Designing a minibinder against a diguanylate cyclase

How can a small helical protein hold a surface where nonpolar side chains lie among charges and exposed backbone? Covering prolines and leucines can be favorable, but any polar group cut off from water needs a new partner. That is the problem at this site on a diguanylate cyclase from an Acidobacteriota bacterium.

The target sequence, possibly a single domain of the protein, is: MQHEALTDGLTGCFNRRFFEIQLERDLHLATRMRQPVSLIFLDVDHFKHVNDTYGHDAGDAALRILANALREEVRGVDTAARYGGEEFAIILPQAGPDGALAVAERLRSRIERTEVPGVGCITASLGVATYPLHASSRDLLVTTADRALYHAKNTGRNRVCSPTDFPLEEMPALPSEPDTTARDTAEVLAESRAALESQESVLPSDL

The starting binder, 67 residues long, is: MSEEEFEEDVEVLREFVESPEAKNYNEEYAKEFLEELESGENREENEEVLRDRVSFFRAVLRRRRRR

A model of the two together, with the target as the first chain:
């Protein structure tokens, strides 16, 4: 009959569909209650290399181990979701920026210390942003966290970044469409990431 | 939090609100928060919130000075 999967079969985390529904609900409630919501994007460092060198079973094991670490570090009110192949998203209701950074750093440290059988240690890069401080809307929240993740990956990986760590204005502007459109989060992120990739092709040599 | 520390943190927020960089973030939120702090309403909760936020305001202001 109706078969709606809300979880990722490999990891047991929520899937992208659930994440998008829950993010809208958490932001709506936070606006009404005048409370913050923090978002963490997390990407497994060098995940293609893990698969290429050790096989897809090793990559799957790495994702399961990472997902277990996420579930153990978050509260029952938090949402941990597998957003893409090696990408995870965490929603932290009622968490301000320093609280979210603390959670993100605990995750980073725990992942770094955890061994994947047959592979060794893996690391992750994390980007953090907080509504309403860093961003006034859902679209700005997701793109700001993603840009923080991009910064983490481009400044050495295995680290947590937030708007404290980079000037947002030095990144390409978002398309000017308002949040009230029916655009979903995946479309917003794809546009933002494409703009970042265009800027990267003319990257200054002084990095 | 000491009264001196609180006053220093409020001044950091005020400087952020007055900076052109505030427009790159949620400026309206920062202005409303500053008004609440100056009103004295919910002082204890607002001091905790300010402590949680102030490192971001400082970071933005520090980057402005460098460039």
């Amino acid at each position: 009959m109706q078969h709606e999967a809300l979880t990722d079969g490999l990891t047991g985390c929520f899937n992208r569909r659930f994440f998008e529904i829950q993010l809208e609900r958490d932001l709506h409630l936070a606006t009404r209650m005048r409370q913050p919501v923090s978002l963490i994007f997390l990407d497994v460092d060098h995940f293609k290399h893990v698969n290429d060198t050790y096989g897809h079973d090793a990559g799957d094991a790495a994702l399961r181990i990472l997902a277990n670490a996420l579930r153990e570090e978050v509260r029952g009110v938090d949402t941990a979701a597998r957003y893409g192949g090696e990408e995870f998203a965490i929603i932290l209701p009622q968490a301000g920026p320093d609280g979210a950074l603390a959670v993100a750093e605990r995750l980073r440290s725990r992942i770094e210390r955890t061994e994947v059988p047959g592979v060794g240690c893996i690391t992750a890069s994390l980007g953090v942003a907080t509504y309403p401080l860093h961003a006034s809307s859902r679209d700005l929240l997701v793109t700001t966290a993603d840009r923080a993740l991009y910064h983490a990956k481009n400044t050495g990986r295995n680290r947590v970044c937030s708007p404290t760590d980079f000037p947002l204005e030095e990144m390409p502007a978002l398309p000017s469409e308002p949040d009230t459109t029916a655009r979903d989060t995946a479309e917003v992120l794809a546009e933002s990431r494409a703009a970042l990739e265009s800027q990267e092709s003319v990257l200054p040599s002084d990095l | 939090m000491s009264e001196e520390e609180f006053e220093e943190d409020v001044e950091v927020l005020r400087e952020f609100v007055e900076s052109p960089e505030a427009k790159n973030y949620n400026e309206e939120y920062a202005k409303e928060f500053l008004e609440e702090l100056e009103s004295g309403e919910n002082r204890e909760e607002n001091e905790e919130v300010l402590r949680d936020r102030v490192s971001f305001f400082r970071a933005v202001l520090r980057r402005r000075r460098r460039r």

None of these binders has been made or tested; structures and outcomes alike are computed. Each candidate carries one or more mutations in the binder and is compared with the baseline, the best design up to that point.

1. Does isoleucine in place of Ala59 weaken or strengthen the binder's predicted grip? It weakens it. Ala59, in the binder's fourth helix, rests against the target's Thr164, and with isoleucine there the complex has no reliable modelled arrangement. A larger, branched side chain may not fit where a methyl group does. The starting design remains the baseline.

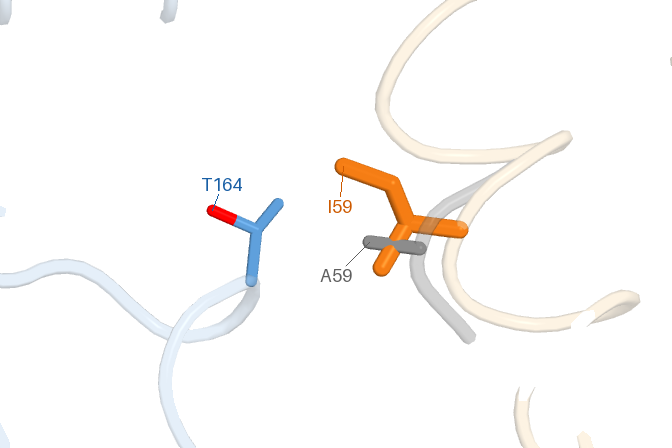
Isoleucine in place of Ala59 is shown beside target Thr164, with the old side chain gray, the new one orange and the target blue. These views use one predicted model apiece and draw its polar contacts as dashes; a bond that most other predictions lack is treated as absent in the text.

2. If phenylalanine in place of Arg53 were adopted, would it be worth keeping? Yes, predicted binding improves greatly. From the fourth helix, arginine lies against target Pro97 and Leu133; phenylalanine keeps both and adds Pro36 and Gly96. An aromatic ring probably suits this nonpolar patch better than a charged group does. Elsewhere, binder Tyr25 moves from target Leu168 to His134 and Met171, while binder Asn24 leaves target Glu169 for Leu168. This candidate becomes the baseline.

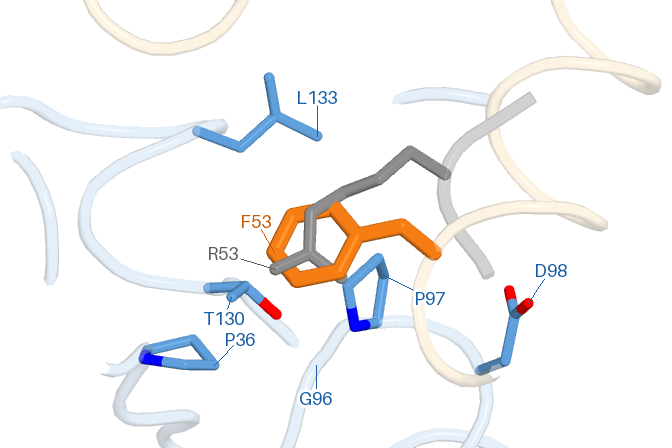
Phenylalanine in place of Arg53 is shown with target Pro36, Gly96, Pro97 and Leu133.

3. What does threonine in place of Val60 do to the computed strength of the complex? It weakens it sharply, so valine stays. Both residues, in the fourth helix, only graze target Thr164, and the contacts do not explain so large a loss. Exchanging a methyl group for a hydroxyl might disturb the binder's own packing.

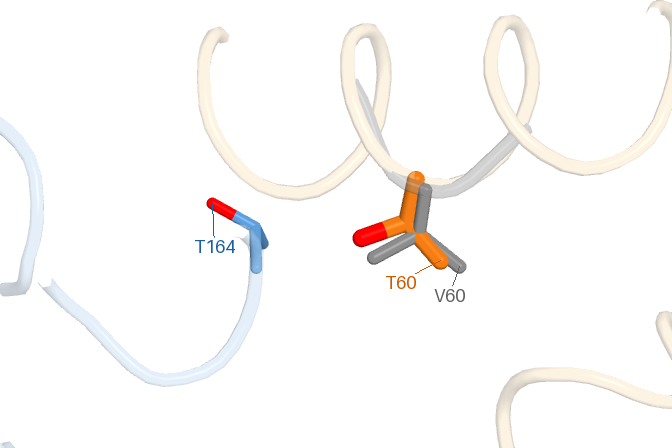
Threonine in place of Val60 is shown near target Thr164.

4. Do alanine in place of Val49, histidine in place of Asp52 and valine in place of Phe57 undermine what the baseline does well? Yes, predicted binding suffers badly, and no dependable placement emerges. In the baseline's fourth helix, Val49 meets target Pro36, Asp52 hydrogen-bonds to the target backbone at Gly96 and Gly99, and Phe57 covers target Leu133. Shrinking the nonpolar residues or replacing the aspartate could each be responsible, and none of the three is kept.

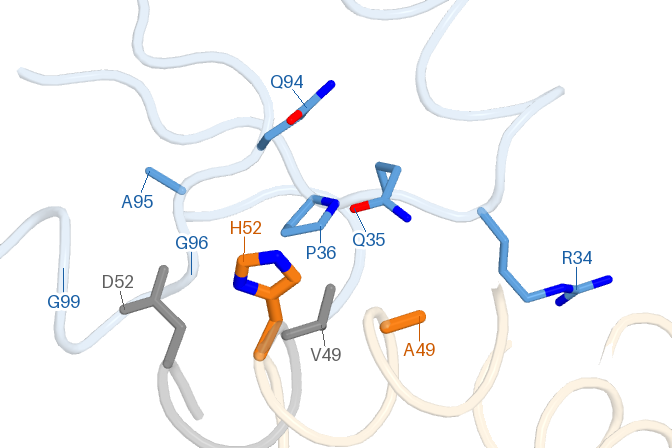
Histidine in place of Asp52 and alanine in place of Val49 are shown with target Pro36, Gly96 and Gly99.

5. Is tyrosine in place of Asn24 expected to enhance or reduce affinity? It is expected to do neither. Both side chains reach from the second helix to target Leu168. Binder Glu21 and Tyr25 now touch that leucine too, but more contacts need not mean a better design, and the baseline stands.

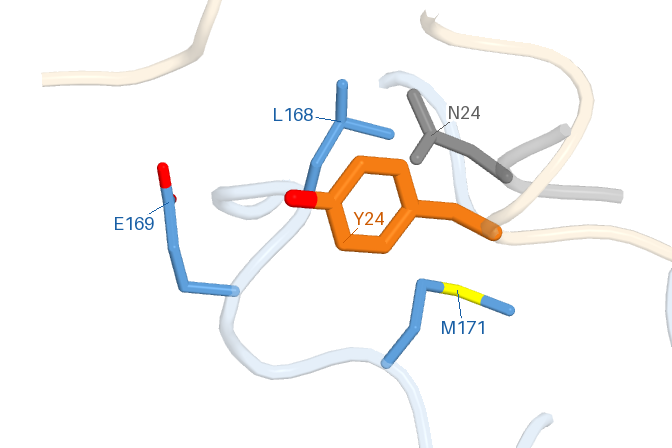
Tyrosine in place of Asn24 is shown with target Leu168, Glu169 and Met171.

6. How is predicted binding affected by glutamate in place of Arg66? It hardly is. Neither residue, at the end of the fourth helix, keeps a lasting contact with the target, which probably explains why reversing the charge is tolerated. Arginine stays.

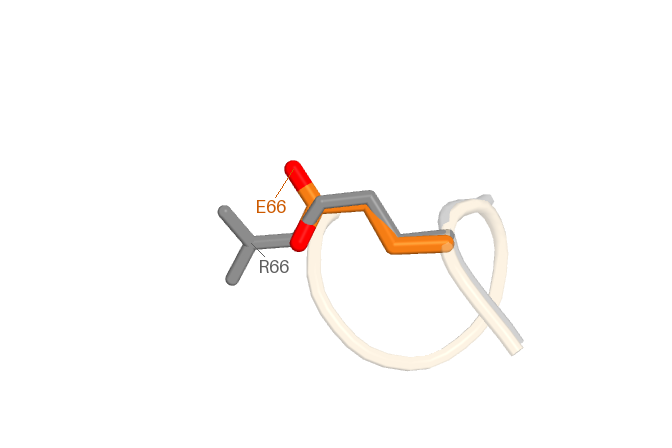
Glutamate in place of Arg66 is shown with no target residue close enough to draw.

7. Do tyrosine in place of Glu36, asparagine in place of Arg51 and leucine in place of Phe57 weaken or strengthen the modelled grip? Neither; it is essentially unchanged. In the third helix, position 36 trades a salt bridge with target Arg34 for packing against it. Position 51 still only brushes target Asp98, and Leu57 has less contact with target Leu133 than the ring does. These effects may be small or may cancel, and the mutations are set aside.

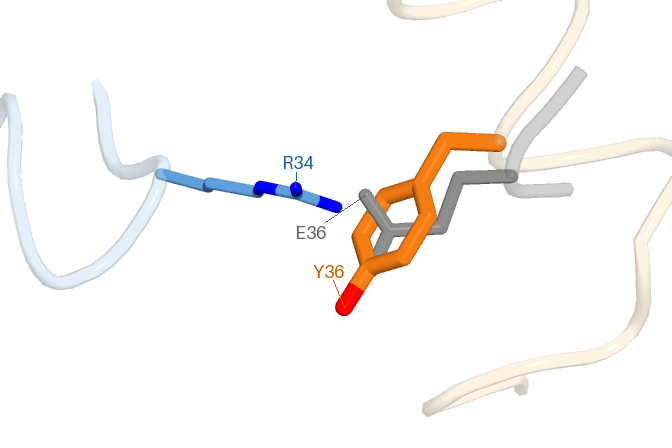
Tyrosine in place of Glu36 is shown beside target Arg34.

8. Would leucine in place of Arg63 be worth keeping? No, predicted binding declines. Late in the fourth helix, arginine both leans on target Thr164 and hydrogen-bonds to its backbone. Leucine preserves the packing, but its side chain cannot make the bond, a plausible reason for the decline. The backbones of binder Val54 and Phe56 also lose their bonds to target Asp98.

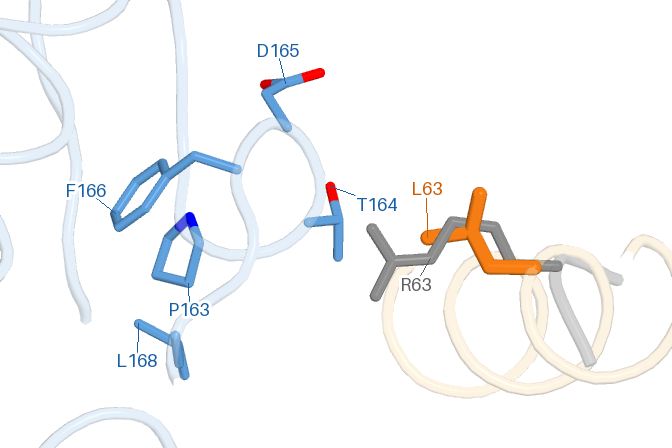
Leucine in place of Arg63 is shown with target Pro163, Thr164, Asp165 and Phe166.

9. What do asparagine in place of Tyr25, phenylalanine in place of Tyr29 and aspartate in place of Glu32 do to the complex? They are predicted to weaken it greatly, leaving the binder's position uncertain. In the baseline, Tyr25 reaches from a loop to target His134 and Met171, while Tyr29, in the third helix, covers target Pro132 and Leu133. Binder Glu32 has no stable target partner, so the tyrosine mutations are the likelier causes, though neither is isolated. All three are dropped.

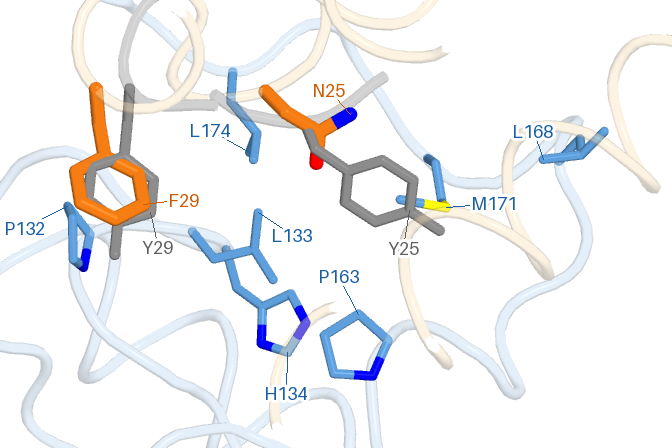
Asparagine in place of Tyr25 and phenylalanine in place of Tyr29 are shown with target Pro132, Leu133, His134 and Met171.

10. Do phenylalanine in place of Tyr29, glutamine in place of Glu36 and asparagine in place of Asp52 undermine the baseline? Yes, predicted binding falls steeply, with no trustworthy arrangement of the complex. Shapes change little, but the binder loses a hydroxyl and the charges facing target Arg34 and the backbone of target Gly96 and Gly99. Polar detail seems to matter somewhere in this set, and the baseline is retained.

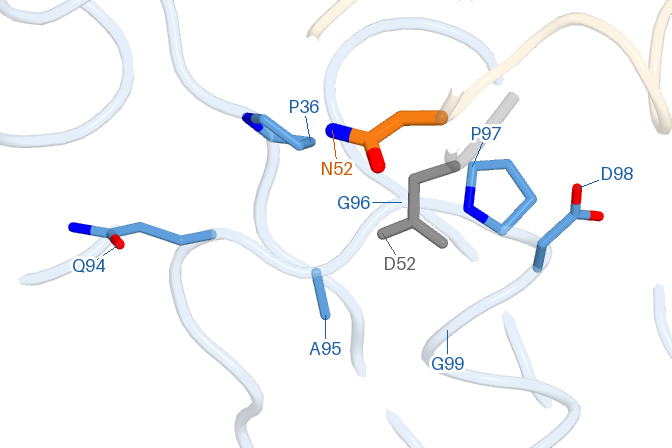
Asparagine in place of Asp52 is shown with target Gly96, Pro97, Asp98 and Gly99.

11. Are tyrosine in place of Phe53, glycine in place of Val54 and leucine in place of Arg63 expected to enhance or reduce affinity? They are expected to reduce it greatly, and are not kept. Tyr53 retains the phenylalanine's target partners, but Gly54 loses a backbone bond to target Asp98, and Leu63 again loses the bond to target Thr164. The leucine is already costly alone, and glycine may add to the damage by loosening the helix.

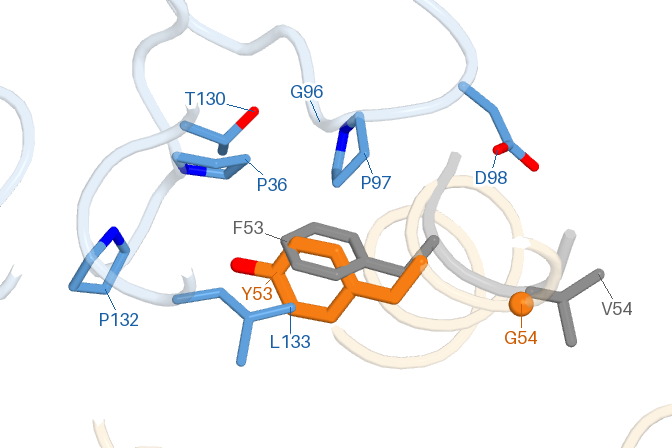
Tyrosine in place of Phe53 and glycine in place of Val54 are shown with target Pro36, Pro97, Asp98 and Leu133.

12. How is predicted binding affected by aspartate in place of Glu21, tyrosine in place of Asn24 and arginine in place of Val54? Positively, and all three enter the baseline. In the second helix, Asp21 gains a contact with target Leu168, which binder Tyr24 and Tyr25 also touch. Arg54 only skims target Asp98, without valine's backbone bond, though its positive charge may suit that acidic neighbor. Since Tyr24 alone makes little difference, the gain presumably needs at least one of its companions.

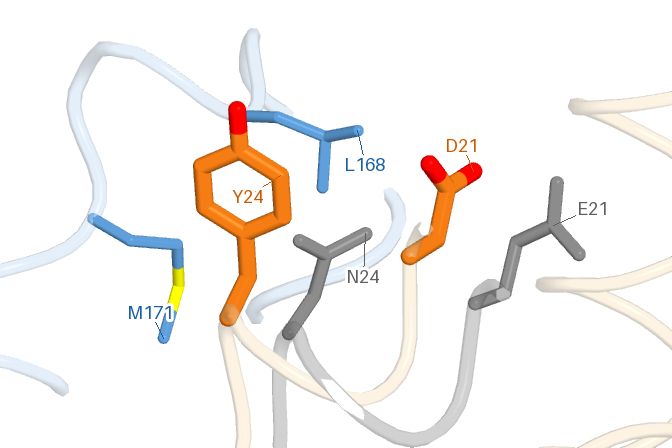
Tyrosine in place of Asn24 and aspartate in place of Glu21 are shown with target Leu168 and Met171.

13. Do asparagine in place of Tyr25, valine in place of Ser55 and leucine in place of Phe56 weaken or strengthen the predicted grip? They weaken it severely, and the binder can no longer be placed with confidence. In the baseline, Tyr25 meets target His134, Leu168 and Met171; Ser55 hydrogen-bonds to target Asp98; and Phe56 spans target Pro97, Leu133, His134 and Thr164. Removing both rings and the serine hydroxyl probably strips away too much, so the baseline holds.

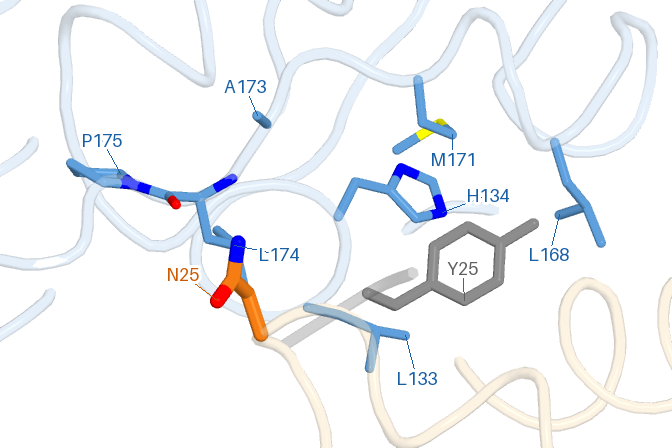
Asparagine in place of Tyr25 is laid onto the earlier design's pose, with target His134, Leu168 and Met171.

14. Would leucine in place of Tyr24, aspartate in place of Glu36 and tyrosine in place of Arg54 be worth adopting? No, computed binding declines sharply. Leu24 still meets target Leu168, Asp36 still pairs with target Arg34, and Tyr54 stays at the fringe of target Asp98. Binder Asp21 lets go of target Leu168, but such modest shifts do not account for the size of the loss.

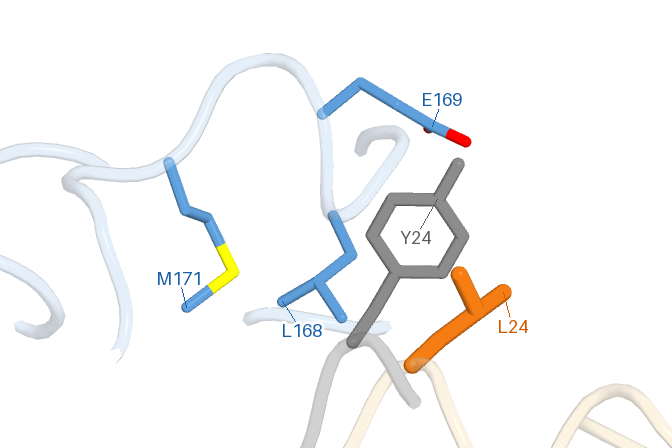
Leucine in place of Tyr24 is shown with target Leu168, Glu169 and Met171.

15. What do serine in place of Asp21, methionine in place of Glu36 and tyrosine in place of Phe56 do to the modelled strength of the complex? They weaken it greatly and are discarded. Tyr56 keeps the ring's packing and adds hydrogen bonds to target His134 and Asp98. However, Met36 gives up the salt bridge to target Arg34, and binder positions 21, 24 and 25 all leave target Leu168. Those losses may outweigh the gains, or the added hydroxyl may itself be costly.

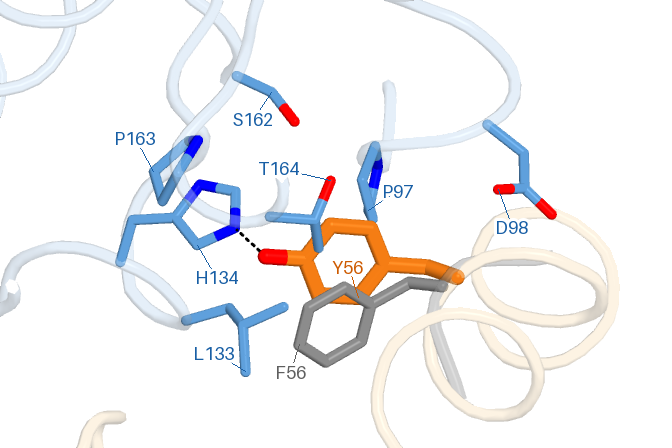
Tyrosine in place of Phe56 is shown with target Pro97, Asp98, Leu133, His134 and Thr164.

16. Do glutamate in place of Asp21, isoleucine in place of Val49 and tyrosine in place of Phe53 undermine the baseline's predicted binding? No, they build on it, and all are carried forward. Glu21 stays against target Leu168 and Ile49 against target Pro36, while Tyr53 keeps target Pro97 and Leu133 but releases Pro36 and Gly96. The larger isoleucine may cover its proline more fully, although the contacts single out no cause.

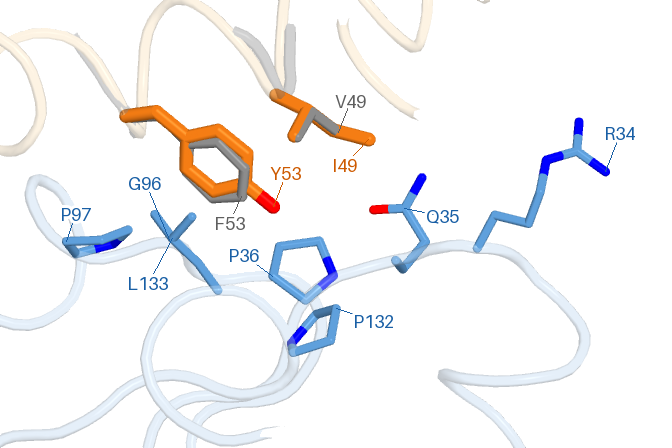
Tyrosine in place of Phe53 and isoleucine in place of Val49 are shown with target Pro36, Gly96, Pro97 and Leu133.

17. Are valine in place of Ile49, phenylalanine in place of Tyr53 and leucine in place of Phe57 expected to enhance or reduce affinity? They are expected to reduce it, so the baseline stays. Positions 49 and 53 return to earlier residues with no change of target partners, while Leu57 loses the ring's contact with target Leu133. Thinner nonpolar packing is a reasonable explanation, but the leucine's share cannot be separated from that of the reversions.

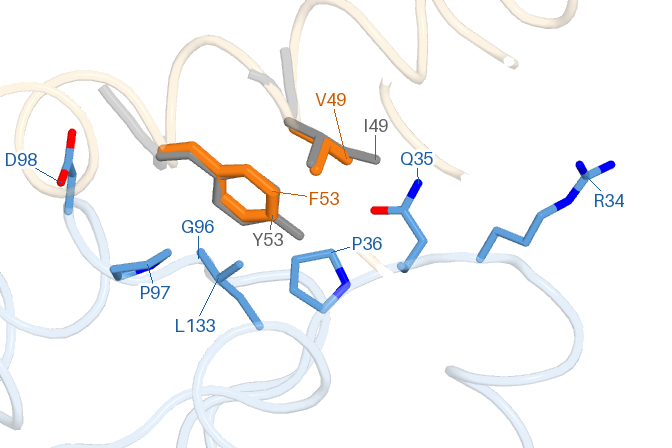
Phenylalanine in place of Tyr53 and valine in place of Ile49 are shown with target Pro36, Pro97 and Leu133.

The best design overall is candidate 16: MSEEEFEEDVEVLREFVESPEAKYYNEEYAKEFLEELESGENREENEEILRDYRSFFRAVLRRRRRR

It differs from the start by Tyr24, Ile49, Tyr53 and Arg54. Its predicted binding is far better, and its interface is modelled with confidence.

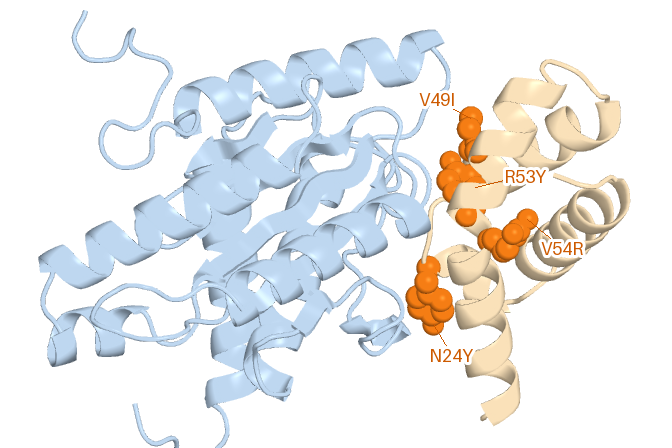
The whole final complex is shown with the target pale blue, the binder pale orange and the side chains that differ from the start as orange spheres.

For this target, the predictions favor an aromatic center with well-matched polar groups around it. The clearest lesson is a ring at binder position 53, over target Pro97 and Leu133. Binder Tyr29, Phe56 and Phe57 gather around that same leucine, and Ile49 supplies a branched nonpolar partner for target Pro36. At a second patch, binder Glu21, Tyr24 and Tyr25 meet target Leu168.

The favored design also keeps its polar partners: binder Asp52 for the target backbone at Gly96, Asp98 and Gly99, Ser55 for target Asp98, Asn26 for the backbone of target Pro132, and Arg63 for that of target Thr164. Binder Glu36 pairs with target Arg34, although one candidate does about as well without that salt bridge.

The predictions argue against isoleucine at binder position 59, threonine at 60 and leucine at 63, each of which does harm alone. They also favor leaving binder Tyr25, Tyr29, Asp52 and Phe56 intact. That evidence comes only from combined mutations, but every candidate that alters one of them is predicted to bind far more weakly.